How can a small protein grip a surface that is both greasy and charged? This site on UPF0102 protein GEU78_09960, from Actinomycetota, mixes leucines, valines and alanines with arginines and acidic residues across helices, strands and loops. A binder must cover nonpolar surface while leaving polar groups either paired or in water.

Target sequence: MHARSKLGRAGEGLAADLYRRAGFTVLERNFRSGREEIDLVVARGGLLVFCEVKTRRSEEWGSPSEAVHPRKQAALRRVAGAWMSVRRDRLRSGPTEVRFDVVSVIVRGGRAEATLIADAF

Starting minibinder, 73 residues: MPKTKFPFDPKDFKKARKKLKKMMKKRPGLKVKLVEERDEEGTATLTLVVDLKNSKSDEEVFEALQEAAAAAR

Co-folded model of the target and the binder:
Amino acid sequence: MHARSKLGRAGEGLAADLYRRAGFTVLERNFRSGREEIDLVVARGGLLVFCEVKTRRSEEWGSPSEAVHPRKQAALRRVAGAWMSVRRDRLRSGPTEVRFDVVSVIVRGGRAEATLIADAF
Amino acid sequence: MPKTKFPFDPKDFKKARKKLKKMMKKRPGLKVKLVEERDEEGTATLTLVVDLKNSKSDEEVFEALQEAAAAAR
Repeated sequence: MHARSKLGRAGEGLAADLYRRAGFTVLERNFRSGREEIDLVVARGGLLVFCEVKTRRSEEWGSPSEAVHPRKQAALRRVAGAWMSVRRDRLRSGPTEVRFDVVSVIVRGGRAEATLIADAF
Repeated sequence: MPKTKFPFDPKDFKKARKKLKKMMKKRPGLKVKLVEERDEEGTATLTLVVDLKNSKSDEEVFEALQEAAAAAR
């Protein structure tokens, strides 16, 4: 139950909804391995996607950074490996492609916008 | 620039947009929009936009977004 704010959970839900509307199946939310966590695991056909969701309120002009720090990238690759190892039952067959995405969520001005940045790292 | 890495099935998008229209007729205060934009290299970006109306607190935002997600089913 650590560390997810209500707003962060809202952003993750919106990101999941974005993927579902894009034809993906959501396979996992908030998978943890050790101290590391992946926000979403989604799939469509042979494509398996691990997604980091970045959510913020902005009273200032601008969009949240899509960049993921190299240390975090390495952590996410490790969690993805762990997920594929322990959640084999959720894959009908091995994926033909693995991808890492970011979804950037901004809540401001009575509106929420979730933007998918495919193949972010 | 992989323009095929986020494949869009136009039938899935058309169904999703039709479902959103139907949902918004049932709930006239709820507005949800799915926007597809392409850059000059043909790379597609998808943005899901939800009108939160007067939702201000994190809890109200969370509830509004859950409602929009449920309507997508």

All structures and outcomes here come from a computational model, so they are plausible but unmeasured. Each step is compared with the incumbent, the best design so far. Residues belong to the binder unless marked as the target's.

## Step 1: Phe6Glu

Problem: What happens when Phe6Glu trades a ring for an acid in the N-terminal loop?

Solution: The substitution is predicted to be very helpful and sets a new incumbent. Phe6 only grazes target Arg99 and Ala118, and Glu6 has no lasting partner. The binder shifts, however, and Asp51 gains a salt bridge with target Arg111. The benefit may come from this repositioning.

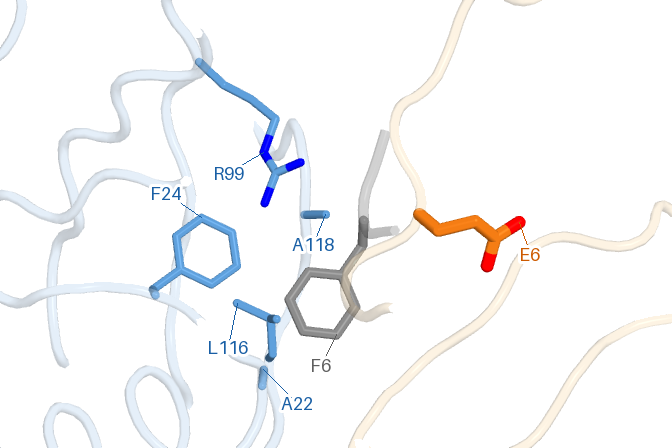
Phe6Glu, with the old side chain gray, the new one orange, and target Ala22, Phe24, Arg99, Leu116 and Ala118 blue. These views use one predicted model apiece and draw its polar contacts as dashes; the text follows the consensus of the predictions, so the two can differ.

## Step 2: Ala44Ser and Ser55Pro

Problem: How do Ala44Ser in strand 2 and Ser55Pro in the following loop fare together?

Solution: The pair is computed to be favorable and is kept. Ser44 gains a backbone hydrogen bond with target Ala118. Rigid Pro55 rests against target Gly110, replacing the backbone bond that serine makes there. This step alone cannot divide the credit.

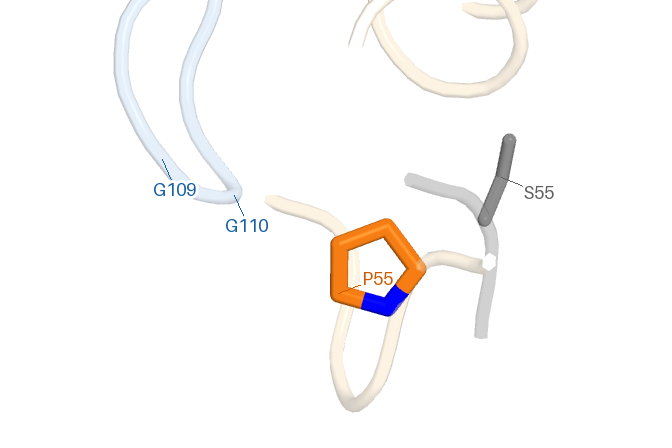
Ser55Pro beside target Gly109 and Gly110.

## Step 3: Thr4Gln

Problem: Does Thr4Gln, a longer polar side chain in the N-terminal loop, make a difference?

Solution: It is predicted to be harmless, and the incumbent stays. Glutamine loses threonine's hydrogen bond to target Arg99, suggesting that this bond contributes little.

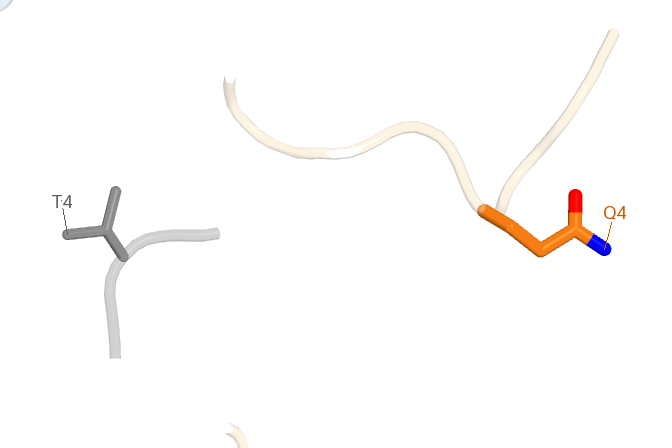
Thr4Gln, with the old binder overlaid on the new pose and no target residue near enough to draw.

## Step 4: Glu6Gln

Problem: What if Glu6Gln turns the loop's acid into a neutral amide?

Solution: This is computed to be unfavorable, so Glu6 remains. By now its backbone hydrogen-bonds to target Arg44. That bond disappears with glutamine, as does the salt bridge from Asp12 to target Arg21, so the cost may extend beyond position 6.

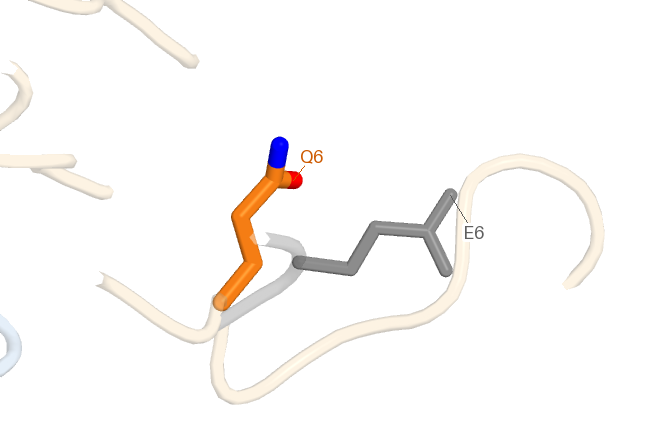
Glu6Gln, with the old binder overlaid on the new pose and no target residue in range.

## Step 5: Phe8Tyr

Problem: How does the same loop respond when Phe8Tyr adds a hydroxyl?

Solution: The addition is predicted to be harmful and is dropped. Phe8 lies against target Leu116, whereas Tyr8 meets target Arg21 and Ala22. The more polar ring may be less suited to the leucine's surface.

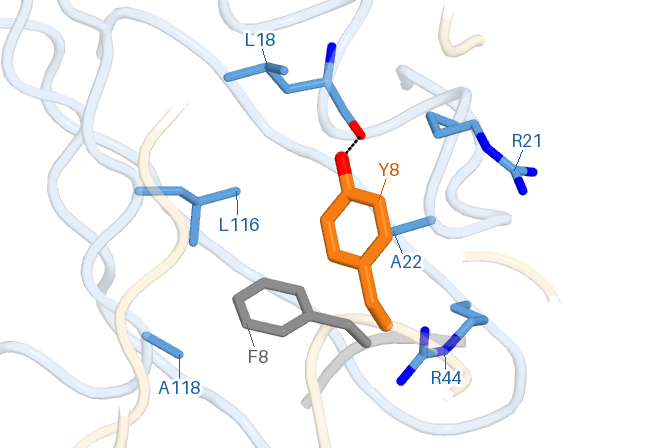
Phe8Tyr among target residues including Arg21, Ala22 and Leu116.

## Step 6: Phe13Ile

Problem: What comes of Phe13Ile, a smaller, branched side chain in helix 1?

Solution: It is predicted to be helpful and joins the incumbent. Phe13 has no stable target contact, but Ile13 settles against target Ala22, a natural nonpolar match. Thr4 also gains hydrogen bonds to target Asp119. These gains apparently outweigh losing Asp12's salt bridge with target Arg21.

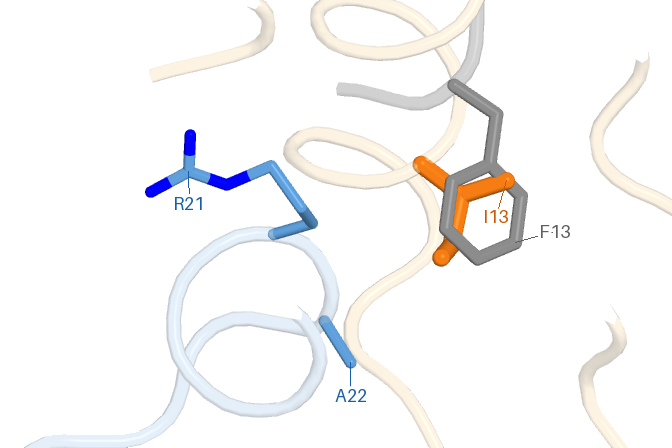
Phe13Ile near target Arg21 and Ala22.

## Step 7: Lys3Asp and Val61Leu

Problem: What if Lys3Asp reverses an N-terminal charge while Val61Leu adds bulk to helix 2?

Solution: Together they are computed to be unfavorable, and neither is kept. Leu61 touches the same target residues as valine. Asp3 loses lysine's hydrogen bond to the backbone of target Asp119, and Thr4 lets go of that residue too. Repulsion between the aspartates is plausible, though neither substitution is tested alone.

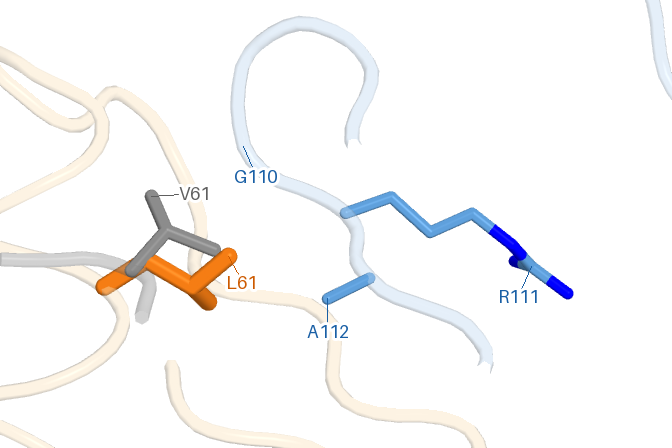
Val61Leu in overlay, with target Gly110, Arg111 and Ala112.

## Step 8: Pro7Trp

Problem: How does Pro7Trp, a large aromatic in the N-terminal loop, affect the design?

Solution: It is predicted to be very harmful, and Pro7 stays. Tryptophan spreads over target Arg99, Ala118 and Asp119, but Lys3 and Thr4 lose hydrogen bonds to the target. Proline's constrained backbone may hold those neighbors in place.

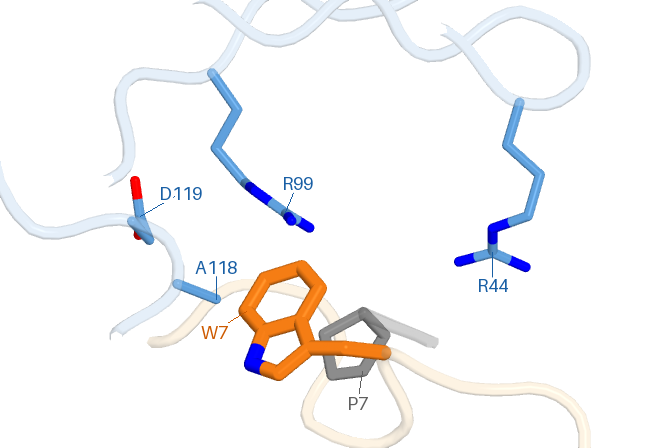
Pro7Trp with target Arg44, Arg99, Ala118 and Asp119.

## Step 9: Phe8Leu and Phe62Trp

Problem: What follows from resizing two phenylalanines, with Phe8Leu in the loop and Phe62Trp in helix 2?

Solution: The combination is computed to be strongly unfavorable and is discarded. Leu8 loses contact with target Leu116, as Tyr8 does. Trp62 exchanges target Ala10 and Leu14 for target Gly11 and Thr55. Either loss of nonpolar packing could be responsible.

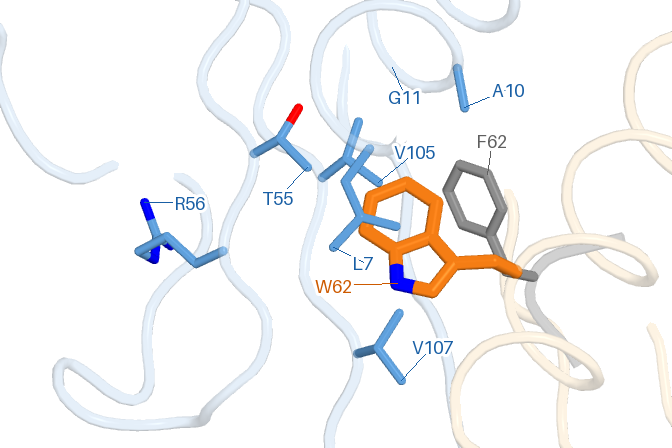
Phe62Trp among target residues including Leu7, Ala10, Gly11, Thr55 and Val107.

## Step 10: Ser44Ala

Problem: Does it matter if Ser44Ala restores strand 2's original alanine?

Solution: The reversal is predicted to be harmless, and the incumbent keeps Ser44. Alanine now makes the same backbone bond with target Ala118, so the hydroxyl seems dispensable. That points to Pro55 as the likelier contributor in step 2.

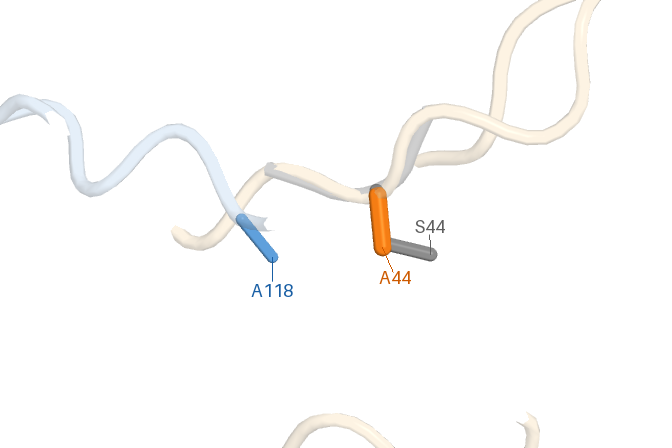
Ser44Ala next to target Ala118.

## Step 11: Thr4Ala and Pro7Asn

Problem: What do Thr4Ala and Pro7Asn do by removing a hydroxyl and a ring from the N-terminal loop?

Solution: They are predicted to be harmful and are left behind. Ala4 loses the hydrogen bonds to target Glu97 and Asp119, while Asn7 gives up a backbone bond to target Arg99. The binder shifts, perhaps because the loop is less well anchored, but the two effects cannot be separated.

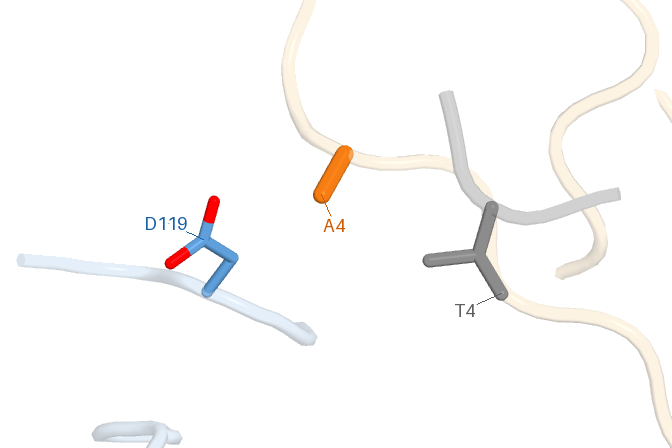
Thr4Ala in overlay, with target Asp119.

## Step 12: Leu65Arg and Arg73His

Problem: What if Leu65Arg adds a charge to helix 2 while Arg73His replaces the terminal arginine?

Solution: This pair is computed to be highly unfavorable, so the incumbent stands. Arg65 forms a salt bridge with target Asp17 but abandons leucine's contacts with target Ala112 and Glu113. His73 loses touch with target Arg21. A charge in leucine's nonpolar seat may be costly, although either substitution could contribute.

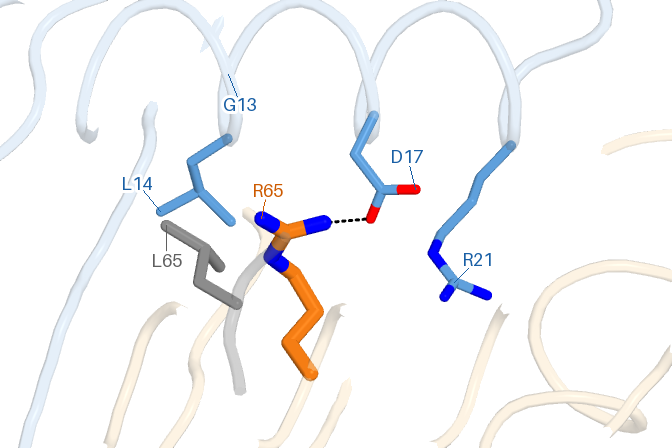
Leu65Arg in overlay, with target Gly13, Leu14, Asp17 and Arg21.

## Step 13: Glu6Met

Problem: How does Glu6Met, a flexible nonpolar replacement, suit the N-terminal loop?

Solution: It is computed to be neutral, leaving Glu6 in place. Methionine loses the salt bridge with target Arg44 but retains the backbone hydrogen bond to it. Gln6 lacks that bond, hinting that loop placement matters more than charge.

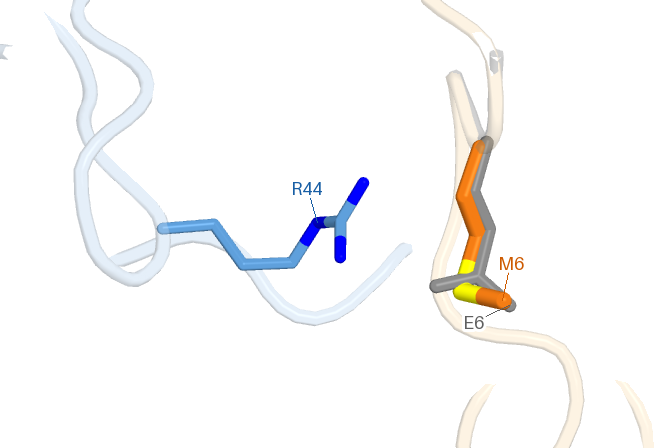
Glu6Met beside target Arg44.

## Step 14: Leu48Val

Problem: What is the effect of shortening a strand 2 side chain with Leu48Val?

Solution: The change is predicted to be harmful, and Leu48 stays. Both residues make a backbone bond with target Ala114, so local contacts offer no explanation. Farther away, Pro7 and Asp9 lose backbone bonds to the target, suggesting an indirect effect.

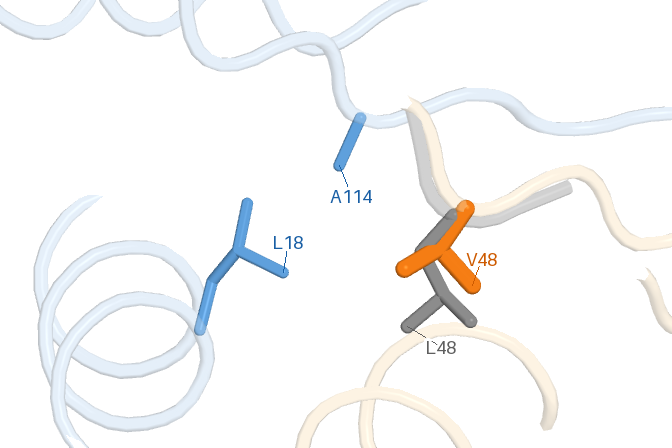
Leu48Val with target Leu18 and Ala114.

## Step 15: Asp58Lys

Problem: How does helix 2 take the charge reversal Asp58Lys?

Solution: It is predicted to be harmless, without displacing the incumbent. Either side chain leans on target Val107, a contact that appears indifferent to the sign of the charge.

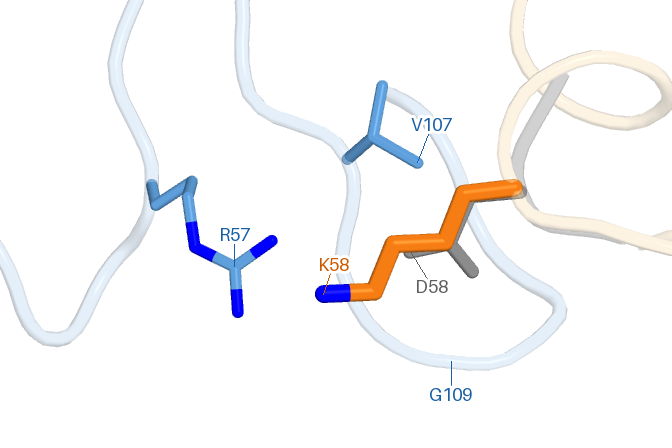
Asp58Lys near target Arg57, Val107 and Gly109.

## Step 16: Leu34Val

Problem: What happens when Leu34Val trims a side chain in strand 1?

Solution: Trimming is computed to be unfavorable, and Leu34 is retained. Leucine just brushes target Leu18, and valine makes no lasting contact. That small difference hardly explains the outcome, though Thr4 also loses its bonds to target Asp119.

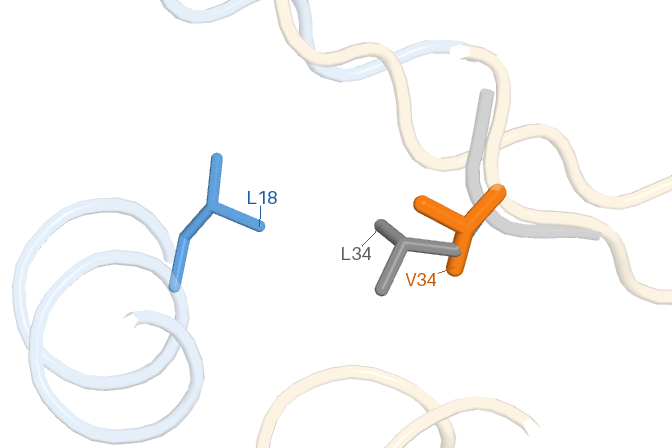
Leu34Val near target Leu18.

## What this target wants

The best design is the incumbent from step 6, carrying Phe6Glu, Phe13Ile, Ala44Ser and Ser55Pro. It is predicted to be far better than the start, with a confidently modelled interface.

Final sequence: MPKTKEPFDPKDIKKARKKLKKMMKKRPGLKVKLVEERDEEGTSTLTLVVDLKNPKSDEEVFEALQEAAAAAR

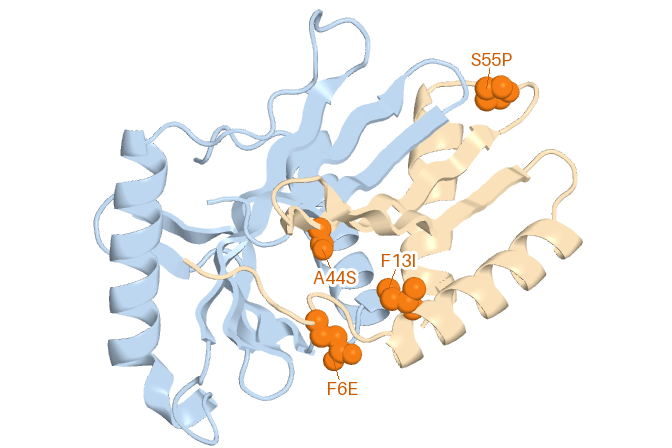
The final complex, with the target pale blue, the binder pale orange and side chains that differ from the start as orange spheres.

The predictions favor a binder strand whose positions 44, 46, 48, 50 and 52 pair backbone to backbone with the target, from its Ala118 to its Gly110. Helix 2 supplies nonpolar packing, with Phe62 against target Leu7, Ala10, Leu14, Val105 and Val107, and Leu65 against target Leu14 and Ala112. Between strand and helix, proline appears to suit position 55.

Near the N-terminus, they favor Lys3 and Thr4 hydrogen-bonding to target Asp119, proline at 7, phenylalanine at 8 against target Leu116, and isoleucine at 13 against target Ala22. Position 6 accepts glutamate or methionine, 44 serine or alanine, and 58 aspartate or lysine.

The predictions argue against phenylalanine or glutamine at 6, tryptophan at 7, tyrosine at 8, and valine at 34 or 48. Tryptophan at 62 and arginine at 65 are also suspect, though tested only in pairs. A new contact tends to be a poor bargain when it costs the loop's hydrogen bonds to target Asp119 or the nonpolar packing already in place.